Sequence of the target, UPF0301 protein GCM10007315_31630 from Rhodobacterales: MESHFRARSRNRDHGATVAGLHSDAGAGHIRVMDLGGHLLIAMPGMGDPRFAQSVVLVCAHSAEGAMGLIINKPALDLTFAGLLDQLKIPNAPAGRDIRVHFGGPVERGRGFVLHTPDYRTGQATMAVPGGYGMTATLDVLQALAQGDGPEQALLALGYAGWGPGQLEAEIARNDWLTGESAADLVFSPDDGGKWAAALARQGISPLTLSATAGRA

Sequence of the starting minibinder: DLKFLKFDNEEELEEFLEFLIKLMVSDKEELEEMIEKAIEAIKNKKNFILDFEGPSLEVYDDEDEEEE

This is the structural model for those sequences.
């Protein structure tokens, strides 16, 4: 490495802004990016098969690490109706359906409902940067089952976690492209199209970058 | 195997809140105060919002649900 403080965009300097590193005297501090509310878009070289062609909404990001939800991988073995039955939540005739997603490999049985910010009647809602709510209590499921609840929602089982510095290192080696989120992308019913749509919002043609490599 | 929080179980709720709040707050006293504030809101049947940008915890009465 030509410098001790590796530039964040070293491999992308030919078309990207070089990120400056500022260290406090001798402490080795690096200013931490805050990607809350941003998307992580898995690049074709992503080596972890659990994240191949994934799109992750970052819910929290600090010097302590990061937490995010995969938003484009449906849980093929579960339906919302089946989940309501398993939780013994009555499903009214007017009840709504939402998609169940694999949210990430950590605590794969723990559920989160990511939703539009109009739902504020839940007992515990997290305000996620980018204009989202995230509710992990049963109240939101009960509301949806009765035909109420947030205007748009998806259910995620499990989450993605990063330790201190880990997400930043993964970005620096081009495992992820970053971009701002948009609700119409996040809540789109077309899970299979979300990866390509996220790239397109960054001005990148999926066919040019990874369509042939990522479609195997 | 499937887990959703039932807010009649304070230990499970506290573990979940501790996990999330630790990503935003490094000071142990501030962390404990936010968790206690959230649990107290639930006991008093008040909703709360944990804002990851703040970070902050805001407690809402039922009237706040009416957009007032």
């Amino acid at each position: 490495m030509e410098s001790h403080f590796r530039a964040r965009s070293r491999n992308r300097d030919h078309g990207a802004t070089v990120a400056g590193l500022h260290s406090d005297a001798g402490a080795g501090h690096i200013r931490v990016m805050d990607l809350g509310g941003h998307l992580l878009i898995a690049m074709p070289g992503m080596g972890d098969p659990r994240f191949a062609q994934s799109v992750v909404l970052v819910c929290a990001h600090s010097a302590e690490g990061a937490m995010g939800l995969i938003i484009n991988k449906p849980a093929l073995d579960l339906t919302f109706a089946g989940l309501l039955d398993q939780l013994k939540i009555p499903n009214a005739p007017a009840g709504r359906d939402i998609r169940v997603h694999f949210g990430g490999p950590v605590e794969r049985g723990r559920g989160f409902v990511l939703h539009t910010p109009d739902y504020r009647t839940g007992q515990a809602t997290m305000a996620v940067p980018g204009g989202y709510g995230m509710t992990a209590t049963l109240d939101v499921l009960q509301a949806l089952a009765q035909g109420d609840g947030p205007e748009q929602a998806l259910l995620a089982l499990g989450y993605a976690g990063w330790g201190p510095g880990q997400l930043e290192a993964e970005i620096a080696r081009n495992d992820w492209l970053t971009g701002e989120s948009a609700a119409d992308l996040v809540f789109s019913p077309d899970d299979g199209g979300k990866w390509a749509a996220a790239l397109a919002r960054q001005g990148i043609s999926p066919l040019t970058l990874s369509a042939t490599a990522g479609r195997a | 195997d499937l887990k959703f929080l039932k807010f009649d179980n304070e230990e499970e709720l506290e573990e979940f809140l501790e996990f999330l709040i630790k990503l935003m707050v490094s000071d142990k006293e501030e962390l404990e105060e936010m968790i206690e504030k959230a649990i107290e809101a639930i006991k008093n049947k008040k909703n709360f919002i944990l804002d990851f940008e703040g970070p902050s915890l805001e407690v809402y009465d039922d009237e706040d649900e009416e957009e007032e």

The site combined a leucine-rich patch (target Leu83, Leu87, Leu138, Leu141, Leu155, Leu157), a surface around Met67, Phe112 and Tyr159, and an exposed backbone edge from Gln123 to Ala127. The binder met these with its N-terminal loop, first helix and first strand, respectively. All structures and binding effects were model predictions, and experiments might disagree.

## Trial 1

L5E/L57I was expected to enhance affinity and became the parent sequence. Binder loop residue Leu5 had rested against target Ala136 and Thr137, whereas Glu5 made no lasting contact. Position 57, in the second strand, stayed off the interface. These contacts did not explain the gain.

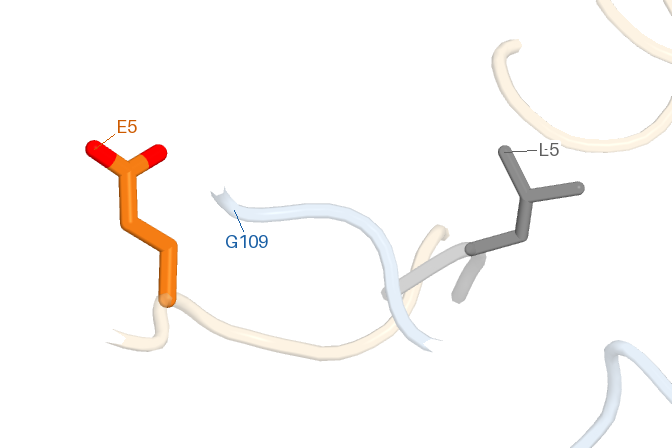
L5E near target Gly109, with the old side chain gray, the new one orange and target residues blue. Here and below, any dashes link polar atoms that lie close in one sampled model; a bond that most other predictions lack is treated as absent in the text.

## Trial 2

K3F/F19R left predicted affinity about the same, so the parent sequence stayed. In the binder loop, Lys3 had grazed target Gly109, while Phe3 lay against Arg108. In the first helix, Arg19 gave up Phe19's packing with target Met67 and Tyr159, only brushing the latter. The effects may have offset each other.

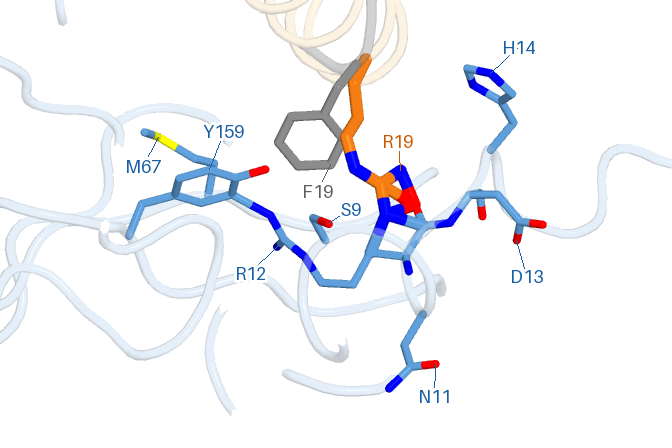
F19R with target Met67, Tyr159 and nearby N-terminal residues.

## Trial 3

L2N/L20K/K22E was expected to reduce affinity sharply and was discarded. No reliable bound structure emerged. Binder Leu2 had contacted target Leu157, helical Leu20 had met Met67 and Met126, and Lys22 had skimmed Glu64. Polar replacements for both leucines, or like-charge repulsion at Glu64, could have been responsible.

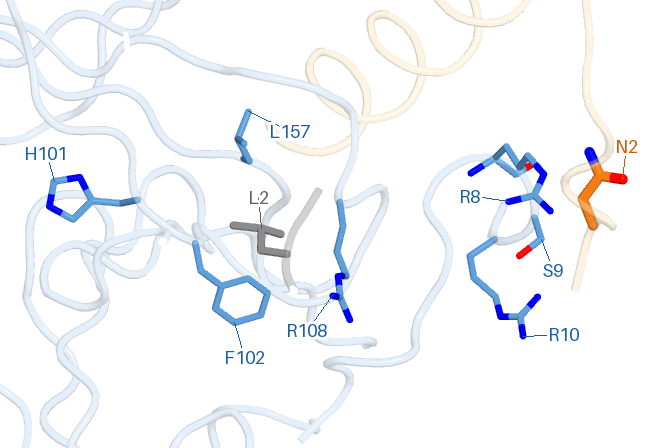
L2N, overlaid on the earlier pose, near target Arg108 and Leu157.

## Trial 4

With K3F/L31R, affinity was expected to improve, and both substitutions were carried forward. Binder Phe3 only brushed target Arg108, Gly109 and Arg110, while Lys6 gained contact with Gly109. Position 31, in the second helix, held no steady target contact as either residue. Neither substitution could be credited alone.

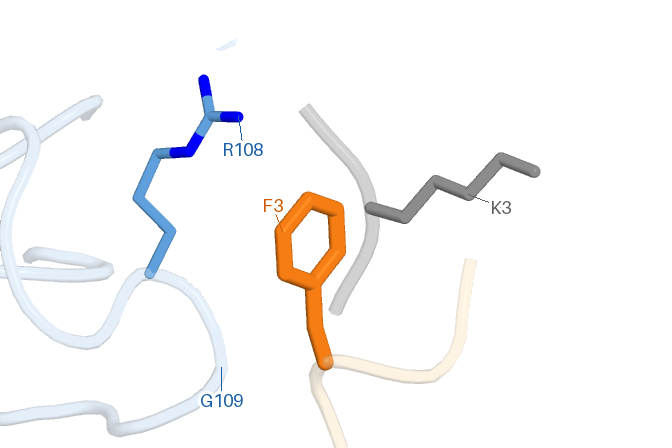
K3F beside target Arg108 and Gly109.

## Trial 5

A large loss of affinity was expected for D8E/L23K, which was dropped. Binder loop residue Asp8 had touched target Leu138, but Glu8 did not. Lys23 retained Leu23's backbone hydrogen bond to target Ser62 and bonded to the Trp162 backbone, but lost Glu64. The binder shifted, and its Phe7 left target Gly111 and Leu138, suggesting poorer loop packing.

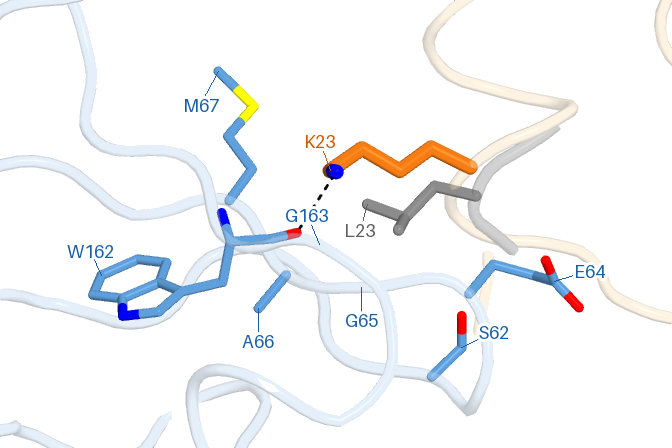
L23K among target Ser62, Glu64, Gly65, Ala66 and Trp162.

## Trial 6

F16Y/I49L was expected to weaken binding greatly and was not kept. Its placement on the target was uncertain. Binder Phe16 had nestled among target Met67, Arg110, Phe112 and Tyr159, where an added hydroxyl might be costly to bury. Replacing Ile49, which contacted target Arg120, with leucine may also have disfavored the strand.

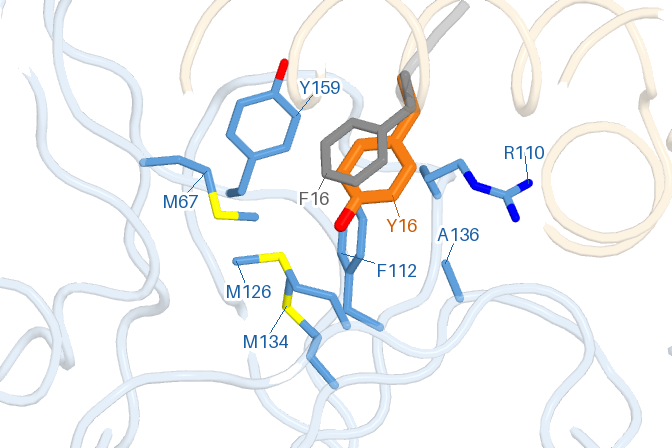
F16Y with target Met67, Arg110, Phe112 and Tyr159.

## Trial 7

F3W/L23F was expected to reduce affinity severely, leaving the parent sequence in place. No dependable pose was obtained. Binder Phe3 had been peripheral, whereas Leu23 had fitted against target Glu64, Gly65 and Ala66. An aromatic ring may have suited that close approach poorly, although Trp3 could have contributed.

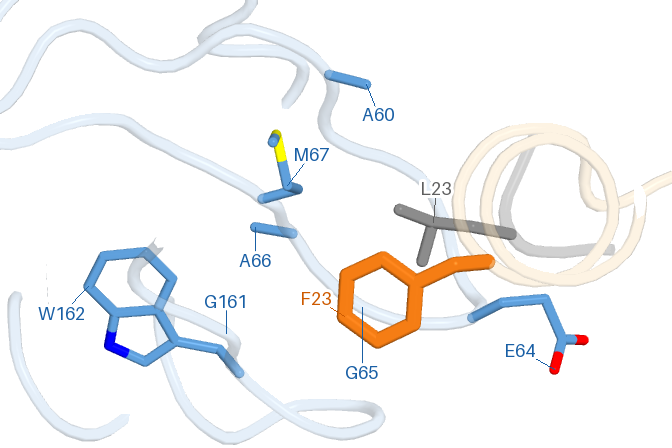
L23F near target Glu64, Gly65, Ala66 and Met67.

## Trial 8

D1S/F19R/E53K was expected to enhance affinity and gave the new parent sequence. Binder Arg19 traded Phe19's nonpolar contacts for a salt bridge with target Glu107. Lys6 gained a backbone hydrogen bond with target Arg110, although the binder's Glu12 lost its salt bridge there. Loop positions 1 and 53 remained uninvolved. The Glu107 pairing, absent in trial 2, plausibly helped, but was not isolated.

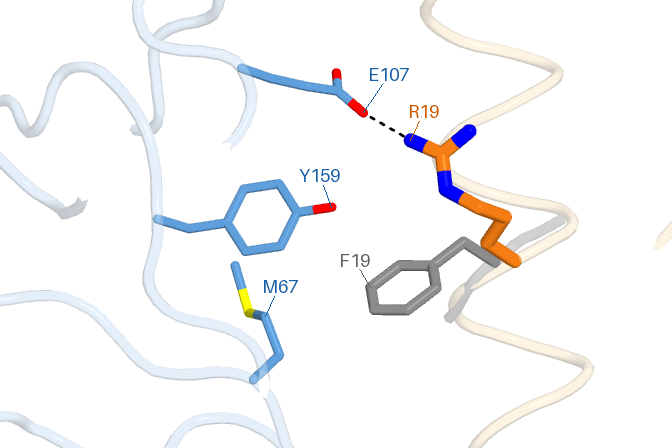
F19R with target Glu107, Met67 and Tyr159.

## Trial 9

Affinity was expected to fall with L17F/L20W, which was set aside. In the binder's first helix, Phe17 packed against target Ala124 and Met126, where Leu17 had only grazed Ala124. Trp20 reached target Met67 and Phe112 instead of Met126. The added bulk may have caused the accompanying shift, which drew binder Phe4 from target Leu78, Leu83 and Gln86 toward other leucines.

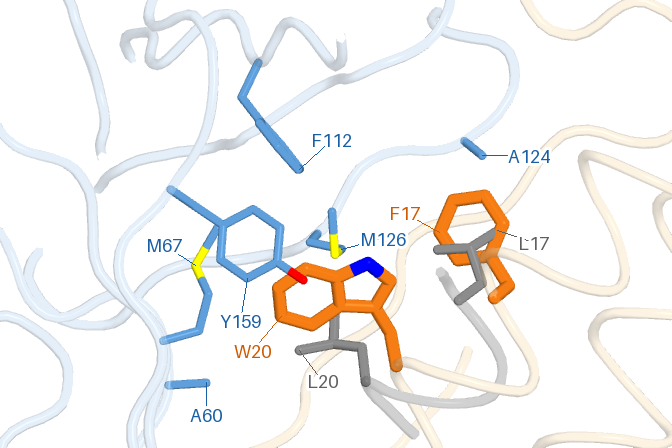
L17F/L20W with target Met67, Phe112, Ala124 and Met126.

## Trial 10

L23F/M24A was expected to lower affinity substantially and was rejected. Binder Phe23 added backbone hydrogen bonds with target His61 and Ser62 and reached Met67 and Tyr159. However, Ala24 lost most of Met24's packing on target Ala60 and His61. The pose moved, and binder Lys6 lost its Arg110 bond. Local gains apparently did not offset these losses.

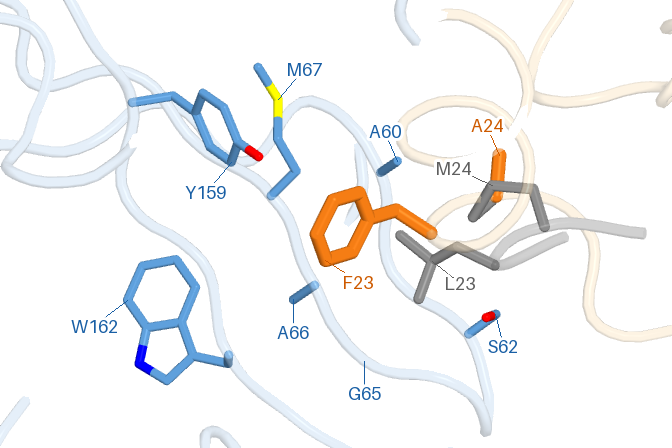
L23F/M24A near target Ala60, Ser62, Met67 and Tyr159.

## Trial 11

For L23F/N47H/D61T, a steep drop in affinity was expected, and the parent sequence stood. The complex could not be modelled reliably. Besides altering binder Leu23, the variant replaced strand residue Asn47, which had hydrogen-bonded to the target Thr121 backbone. Loop residue Asp61 had lacked steady contacts, making it a less likely cause.

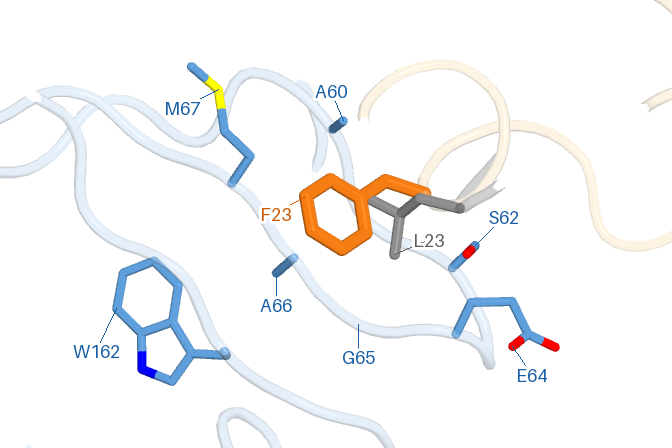
L23F beside target Ser62, Glu64, Gly65 and Ala66.

## Trial 12

K46D/N47H was expected to reduce affinity markedly and was not adopted. Binder loop position 46 only grazed target Gln123, before and after. His47 still lay against target Gly122 and Gln123 but lacked Asn47's bond to Thr121. The small amide may have fitted this turn better, though the neighboring charge reversal could also have mattered.

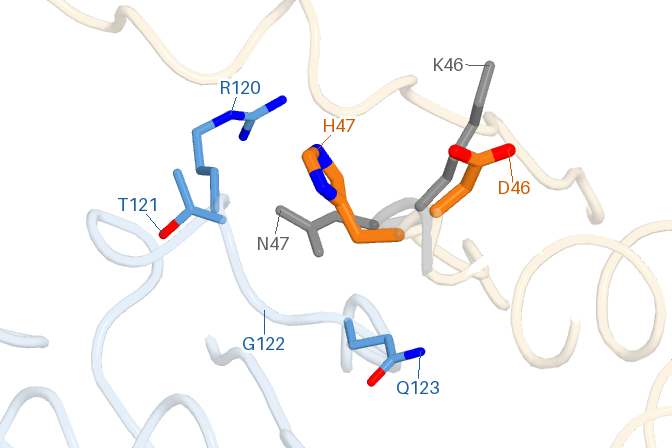
K46D/N47H with target Arg120, Thr121, Gly122 and Gln123.

## Trial 13

Much weaker binding was expected from K6L/E12F/L13I, which was abandoned. Binder Leu6 touched target Gly109 and Arg110 without Lys6's backbone hydrogen bond. In the helix, Phe12 leaned on target Arg110 more than Glu12 had, while Ile13 exchanged Ala124 and Thr137 for Ala136. New nonpolar contacts seemingly failed to replace the original fit.

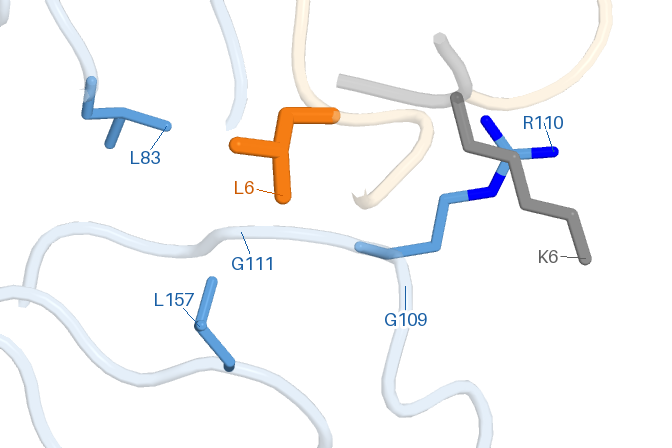
K6L near target Gly109, Arg110 and Gly111.

## Trial 14

K6P/L13F was expected to reduce affinity greatly and was not retained. Binder Pro6 contacted target Leu87 and Leu138 but lost the Arg110 bond, while Phe13 kept Leu13's partners, Ala124 and Thr137. Proline's constrained backbone may have reshaped the loop, since binder Phe4 changed partners and Phe7 left target Gly111.

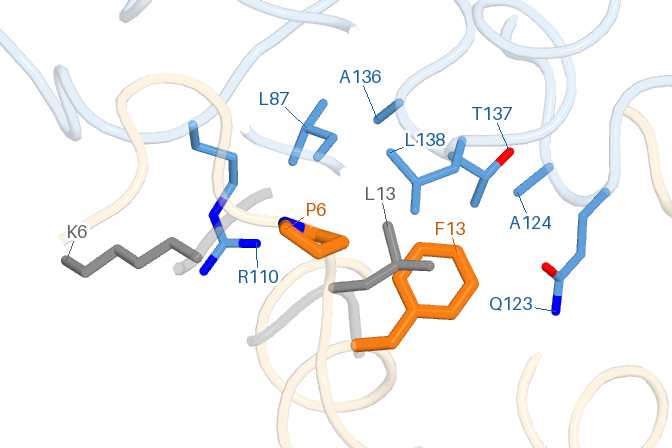
K6P/L13F with target Leu87, Arg110, Ala124, Thr137 and Leu138.

## Trial 15

L23F/N47H carried a large expected loss of affinity and was declined. Binder Phe23 again bonded to the target His61 and Ser62 backbone, and His47 bonded to Gly122 instead of Thr121. The binder shifted, separating its Phe7, Leu13 and Phe16 from target Leu155, Ala124 and Met67, respectively. The larger side chains may have disturbed packing well beyond their own sites.

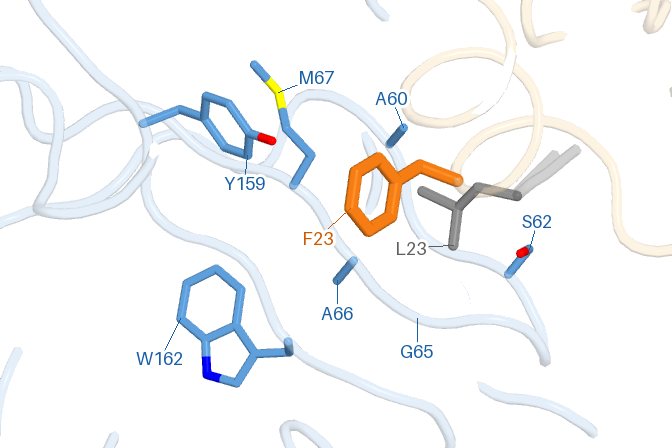
L23F with target Ser62, Gly65, Ala66 and Met67.

## Final design and target preferences

The best design came from trial 8 and carried D1S/K3F/L5E/F19R/L31R/E53K/L57I. It had a confidently modelled interface and was expected to bind far more strongly than the starting design.

Final sequence: SLFFEKFDNEEELEEFLERLIKLMVSDKEEREEMIEKAIEAIKNKKNFILDFKGPSIEVYDDEDEEEE

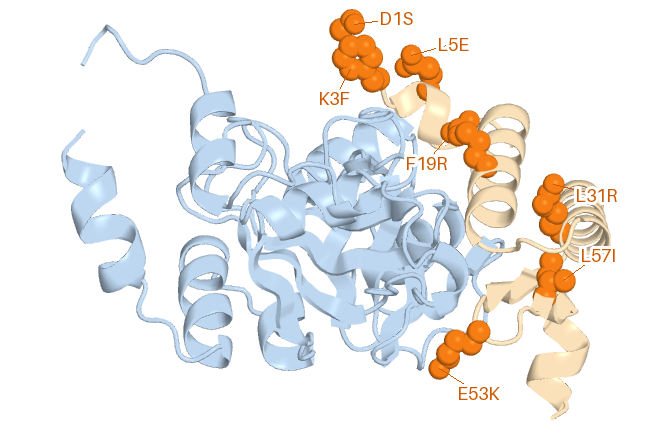
The final complex, with the target pale blue, the binder pale orange and substituted side chains as orange spheres.

The predictions favored a binder with Phe4 and Phe7 on the target's leucine-rich patch, and Lys6 bonding to target Arg110. Along the binder's first helix, they favored nonpolar Leu13, Phe16, Leu20, Leu23 and Met24, with Arg19 pairing with target Glu107. In its first strand, Asn47 bonded to target Thr121, while Phe48 and Leu50 paired backbone to backbone with the Gln123 to Ala127 edge.

The predictions disfavored variants with bulkier or charged residues at binder positions 20 and 23, tyrosine at 16, histidine at 47, or replacements at 6 and 13. Because substitutions always came in groups, these preferences remained inferences. Extra local contacts often accompanied weaker predicted binding when the rest of the interface was displaced.